Q: Which surface of the ACT domain-containing protein from Siphonobacter does this nanobody cover?

Target: MKQISFQTNLDSPLGIQLIKETLAPLGITRFSVDFISHSLEVFSEWIAPERIAEALKKLDIHCQLLAVK

Starting nanobody: QVQLQESGGGLVQAGSSLRLACAATGSVFNIILSGWYRQAPGKQRGMVAIIENGDRTVYADSVKGRFTISRDNAKNTVYLQMNSLKPEDTATYYCHATTPHGGRVNVEEDQYWGQGTQVTVSS

Predicted starting complex, target first:
């Protein structure tokens, strides 16, 4: 299981359900958002980080990859 | 520890209005009421309206101009004013909230849903 970290423009917890619905088709069910640091942590085995970033762009969420652990 | 109670649903004729309310109760500081979702028979739950910090609102295209979301933070209550109701608005309407911990929301643990209130719009 890889932990993928992004810096984002997320500024509110209110859209987390929309993020969940957007990431579900990629098989992603585990993630968290920090609205103070604007970071997104995603847990996935198989999905390239750029595909996550592309999917979230549809919600005007801009993701910059910080790390893959 | 957080309970969300929806009210205001019912059976109405097309063209009518309803006002839904969702009150949050419990011992949780930092509860943030986020909005309304709905689920019609045979469909997935979908966003209807959300209200963000700074009063920015987002609506589903199908309800824009007819529905208005508002929030009363003093009462821990979010409202959905639904005007010009159509049969396609028939659904169970669910209130949604989050409880951030130090600014972090975990999608699996820090979300809450009400039990739902039925809205039925007859032609």
């Amino acid at each position: 299981m890889k932990q993928i970290s992004f810096q984002t423009n997320l500024d509110s917890p209110l859209g987390i359900q929309l993020i969940k619905e957007t990431l579900a088709p990629l098989g992603i069910t585990r993630f968290s958002v920090d609205f103070i640091s604007h970071s997104l942590e995603v847990f996935s085995e198989w999905i390239a980080p750029e595909r996550i970033a592309e999917a979230l762009k549809k919600l005007d969420i801009h993701c910059q990859l910080l790390a893959v652990k | 520890q957080v309970q969300l109670q929806e009210s205001g649903g019912g059976l109405v004729q097309a063209g009518s209005s309803l006002r839904l309310a969702c009150a949050a109760t419990g011992s949780v500081f930092n509860i943030i009421l986020s909005g309304w979702y709905r689920q019609a028979p045979g469909k997935q739950r979908g966003m209807v309206a959300i209200i963000e910090n700074g009063d920015r609102t987002v609506y589903a295209d199908s309800v824009k101009g007819r529905f208005t979301i508002s929030r009363d933070n003093a009462k821990n209550t979010v409202y959905l004013q639904m005007n010009s109701l159509k049969p396609e608005d028939t659904a169970t309407y669910y209130c949604h909230a989050t409880t951030p911990h130090g600014g972090r929301v975990n999608v699996e643990e820090d979300q809450y849903w009400g039990q739902g209130t039925q809205v039925t719009v007859s032609s």

A: It covers a helix, including target P13, L14, I16 and Q17, and a neighbouring strand, whose F31 and V33 pair with the backbone of the binder's CDR3. Numbering is sequential along each chain, not by an antibody scheme. All structures and outcomes here are computed, not measured.

Q: Would replacing the starting binder with the L33V+S34P variant improve our hit?

A: No, a predicted setback. In CDR1, L33 grazes target L14 and S34 packs against it. The variant has no reliable pose, so neither swap can be singled out.

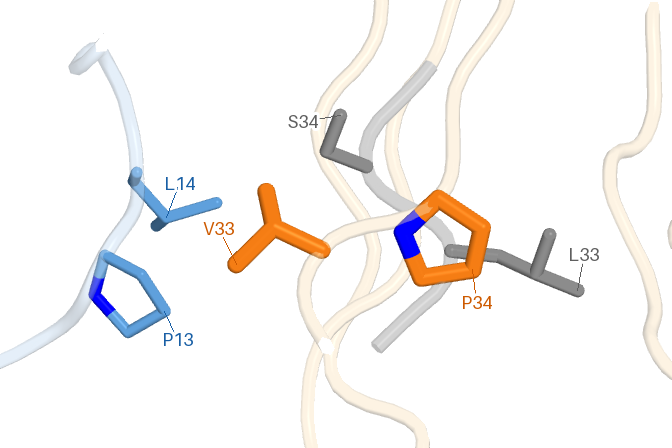
L33V+S34P near target P13 and L14, with old side chains gray, new ones orange and target residues blue. Dashes in these pictures mark polar contacts in a single prediction; the text goes by what most predictions agree on, which may be fewer bonds.

Q: Does L33A+V107L give the target a stronger partner?

A: No, a much weaker one in the predictions. Besides trimming L33, it enlarges CDR3's V107, which lies against target I16, K20 and F31. Lost packing or crowding could be responsible, but the pose is too uncertain to tell.

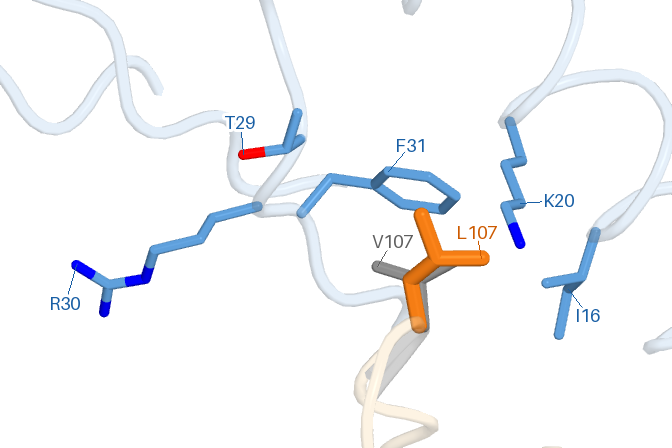
V107L near target I16, K20 and F31.

Q: Does T98D+E108D favour or disfavour binding?

A: It is predicted to disfavour binding strongly. In CDR3, T98 skims target P13 and I16, while E108 skims T29 and R30. No dependable pose emerges, though a charge beside that nonpolar helix patch may be costly.

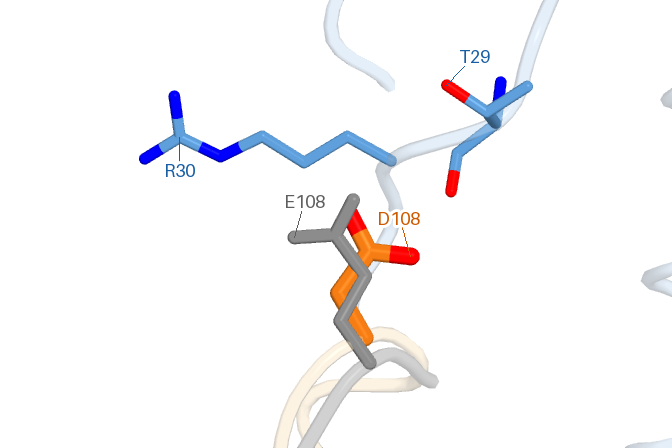
E108D near target T29 and R30.

Q: Does N106D improve or worsen binding?

A: Neither; it looks neutral in the model. Either side chain at this CDR3 position only brushes target I16, F31 and S32. The neighbouring binder R104 loses its links to target D34 and S39, at no evident cost.

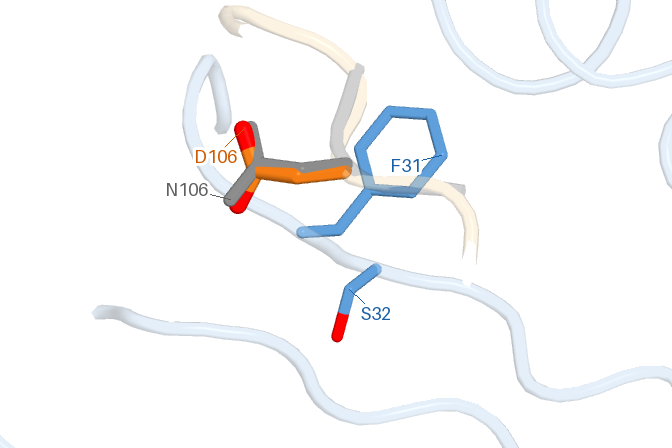
N106D near target F31 and S32.

Q: Does V105F+N106E hurt binding?

A: Yes, it is expected to hurt. Binder V105 rests on target P13 and I16 while pairing with V33's backbone. Phenylalanine may be too bulky there, but the pose is unresolved and N106E could contribute.

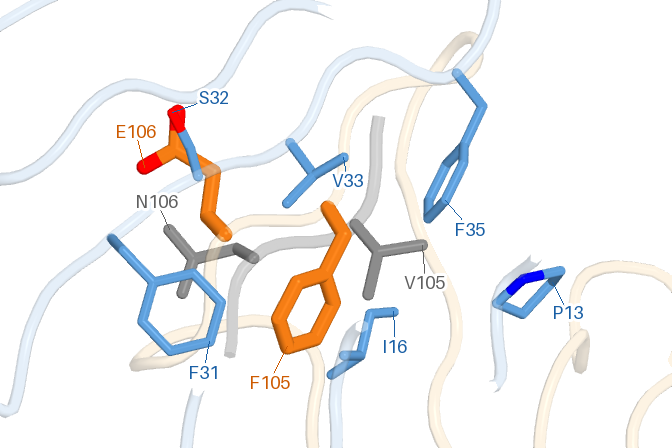
V105F+N106E near target P13, I16, S32 and V33.

Q: Would the E108Q variant bind more weakly or more strongly?

A: Roughly equally, by prediction. Glutamine settles against target R30, which glutamate only grazes, and binder I50 gains contact with L14. The charge at 108 seems dispensable.

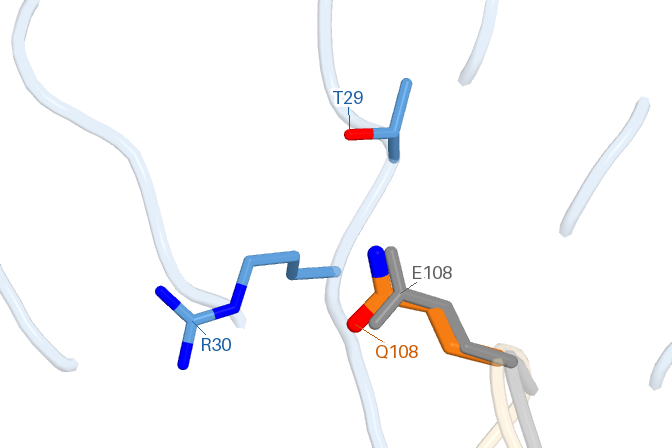
E108Q near target T29 and R30.

Q: Would moving to the Q111E variant improve our hit?

A: Yes, a large predicted improvement, making it the running best. CDR3's Q111 packs on target I16, whereas glutamate forms a salt bridge with K20, a plausible source of the gain. The pose also shifts. Binder L33 now packs on P13 and L14, and I32 reaches F35, while I32 and S34 leave L14 and M47 leaves L18.

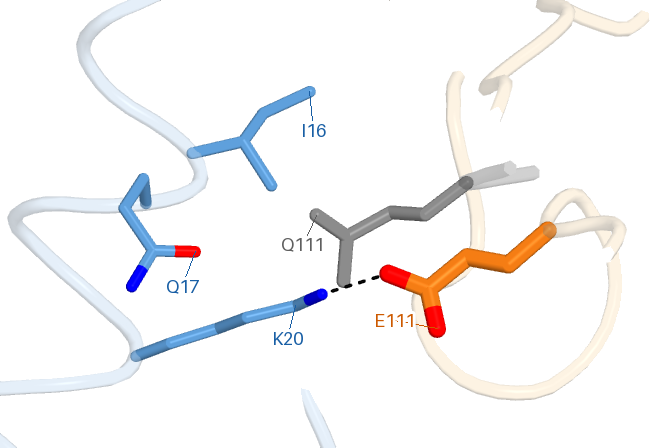
Q111E near target I16, Q17 and K20.

Q: Does R104N give the target a stronger partner than this running best?

A: No, a far weaker one, as modelled. Binder R104 hydrogen-bonds to target S32, lies against D34 and forms a salt bridge with E41. Asparagine yields no trustworthy pose, and probably lacks the reach and charge this acidic patch calls for.

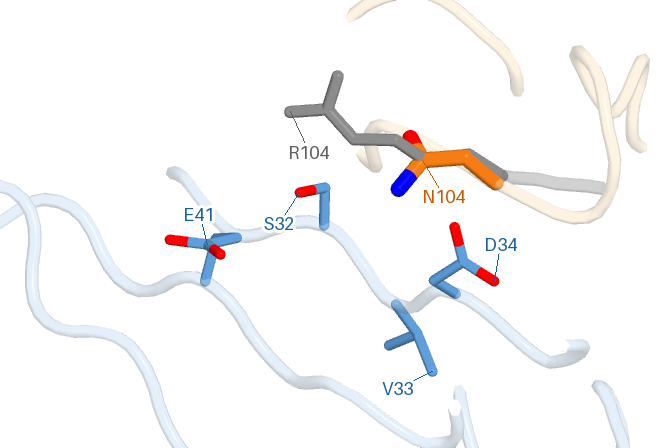
R104N near target S32, D34 and E41.

Q: Does T98S+G102A favour or disfavour binding?

A: It strongly disfavours predicted binding. Serine loses T98's faint touch on target I16, and position 102 just brushes I36 either way. Such small changes don't explain the drop; CDR3's shape may be involved.

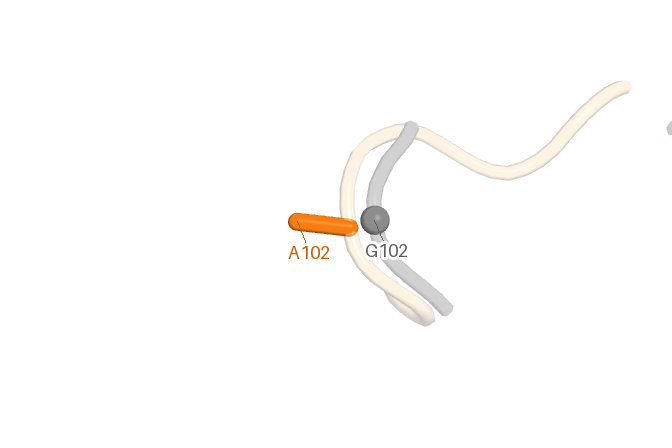
G102A, with no target residue close enough to be drawn.

Q: Does P100I improve or worsen binding?

A: It improves computed binding and joins Q111E in the running best. CDR3's P100 has no lasting target contact, but isoleucine packs on F35, likely a good nonpolar match for the ring. Binder I32 gives up F35, R104 packs less on S32, and E108 gains T29.

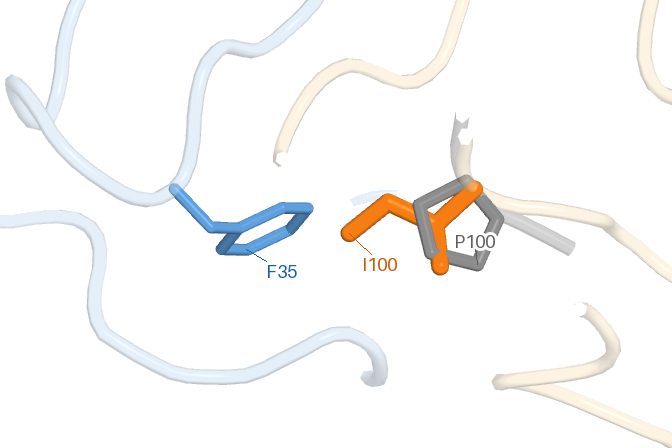
P100I beside target F35.

Q: Does G103D+R104S hurt binding?

A: Yes, badly, the predictions say. Binder D103 keeps glycine's backbone bond to target F35 and meets I36, but brings negative charge close to D34. S104 hydrogen-bonds to D34, replacing arginine's bond to S32 and its salt bridges with D34 and E41. Both swaps plausibly worsen the charge match.

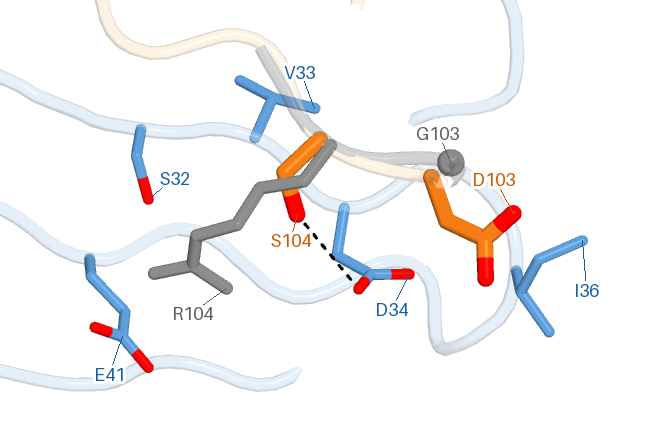
G103D+R104S near target S32, D34, I36 and E41.

Q: Would the V107T variant bind more weakly or more strongly?

A: Probably neither; the predictions are about level, so valine stays. Threonine, similar in shape, preserves the packing and backbone pairing with target F31. It adds hydrogen bonds to the T29 and F31 backbone, perhaps only repaying the cost of shedding water, while binder E108 slips off T29.

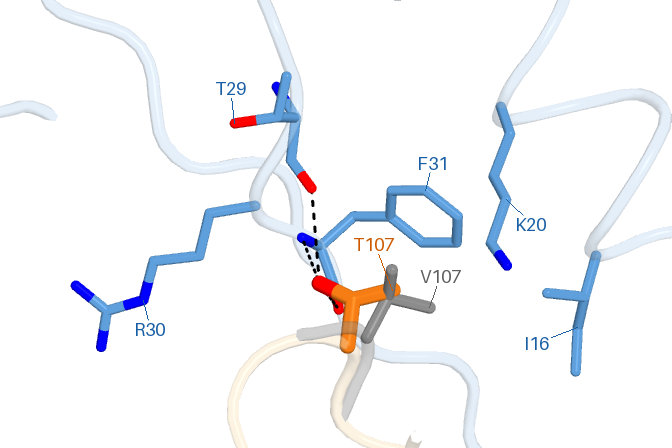
V107T near target T29 and F31.

Q: Would the I50V+G103T variant improve our hit?

A: No, a modelled setback. Shortening CDR2's I50 keeps target Q17 but loses L14, and framework Y37 loses its packing on Q17. T103 keeps the F35 backbone bond, adding a hydrogen bond to D34 and contact with I36. Thinner helix packing may outweigh those gains, though neither swap is isolated.

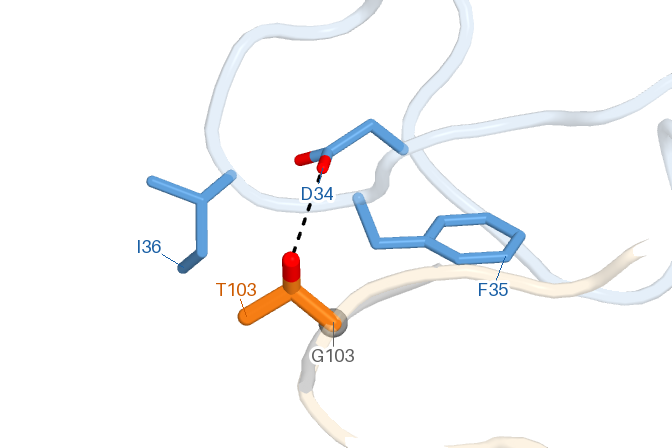
G103T near target D34, F35 and I36.

Q: Does V58I give the target a stronger partner?

A: No, an equivalent one by prediction, and it isn't kept. Both residues at this CDR2 position lean on target L14, so the extra carbon seems to add little.

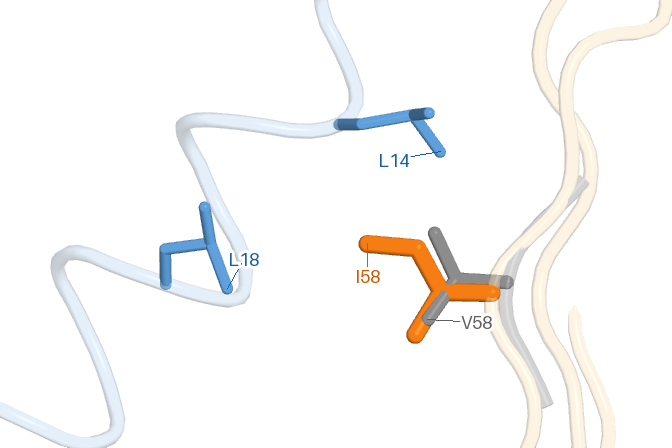
V58I near target L14 and L18.

Q: Does E52V favour or disfavour binding?

A: It is expected to disfavour binding. Valine retains this CDR2 residue's packing on target P13 and L14 but cannot make glutamate's hydrogen bond to S12. Binder L33 also loses L14. A polar partner for S12 appears useful.

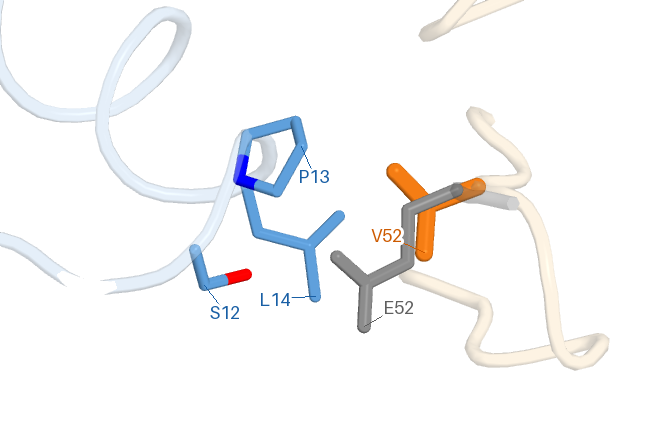
E52V near target S12, P13 and L14.

Q: Does L33I improve or worsen binding?

A: It sharply worsens predicted binding. Binder L33 covers target P13 and L14, but isoleucine holds only P13, and binder E52 loses its packing on P13. Branching nearer the backbone apparently fits poorly here, even though V107 gains K20.

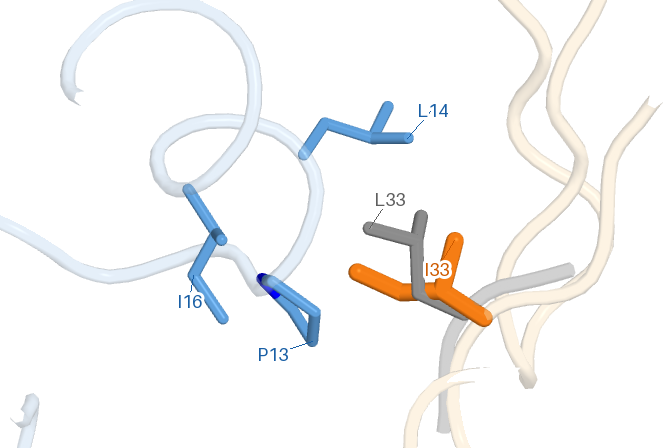
L33I near target P13, L14 and I16.

Q: Does E52Q+N106L hurt binding?

A: Yes, it hurts in the model. Q52 keeps glutamate's contacts with target S12, P13 and L14 and adds a bond to L14's backbone, while L106 packs on S32 as asparagine does. Elsewhere, binder V105 loses F35, but R56, R104 and V107 gain packing. The contacts give no clear explanation.

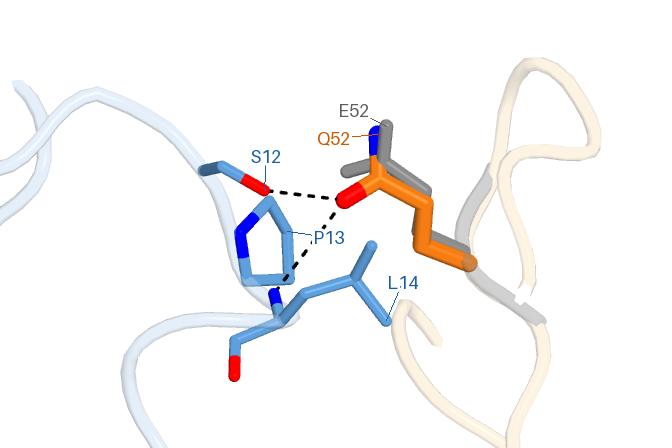
E52Q near target S12, P13 and L14.

Q: Would the V107P variant bind more weakly or more strongly?

A: More weakly, most likely, going by the prediction. Proline still packs on target F31, but lacks an amide hydrogen and loses the backbone bond, presumably loosening the strand pairing. Binder E52's bond to S12 disappears too.

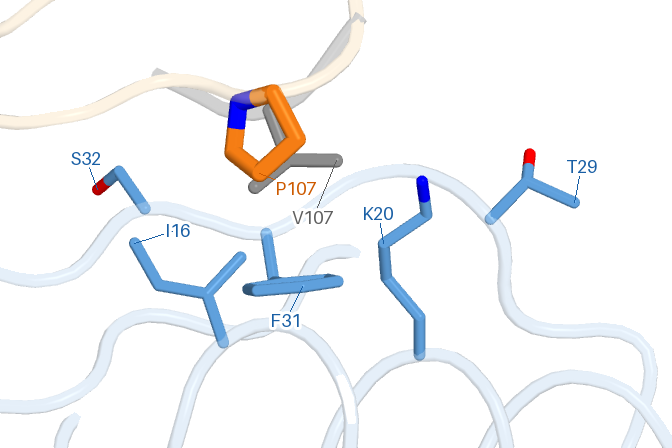
V107P near target T29, F31 and S32.

Q: Would the E52D+V58L variant improve our hit?

A: Yes, a predicted improvement, and both swaps are kept. The shorter D52 preserves the bond to target S12 and the packing on P13 and L14. L58 only grazes L14 and L18, while binder R56 now packs on L14. CDR2 may sit better on the helix, but the credit can't be divided.

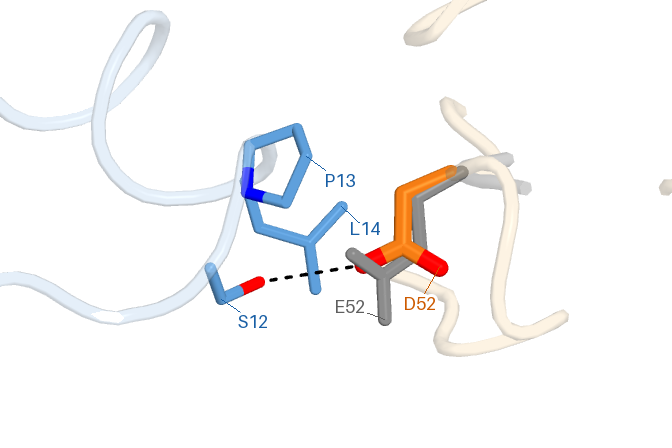
E52D near target S12, P13 and L14.

Q: Which design comes out best overall?

A: The one carrying E52D+V58L+P100I+Q111E. It is predicted to bind far better than the start, with a confidently modelled interface.

Final nanobody: QVQLQESGGGLVQAGSSLRLACAATGSVFNIILSGWYRQAPGKQRGMVAIIDNGDRTLYADSVKGRFTISRDNAKNTVYLQMNSLKPEDTATYYCHATTIHGGRVNVEEDEYWGQGTQVTVSS

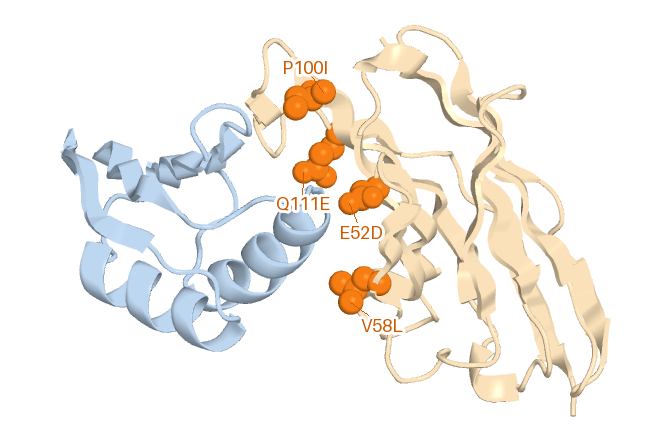
The final complex, with the target pale blue, the binder pale orange and changed side chains as orange spheres.

Q: What does this target want from a binder?

A: On the helix, the predictions favour an acid at binder 111 facing target K20, leucine at 33 over P13 and L14, and a hydrogen-bonding residue at 52 for S12, aspartate in the best design. Binder I50 adds nonpolar cover for L14 and joins Y37 and M47 around Q17.

Along the strand, they favour backbone pairing from binder 103, 105 and 107 to target F35, V33 and F31, with compact side chains such as valine at 105 and valine or threonine at 107. Arginine at 104 suits the acidic D34 and E41 patch, and isoleucine at 100 suits F35.

They argue against proline at 107, isoleucine at 33, valine at 52 and loss of the arginine at 104. Negative charge near target D34 and swaps at binder 98 also look risky, though that evidence comes only from paired swaps.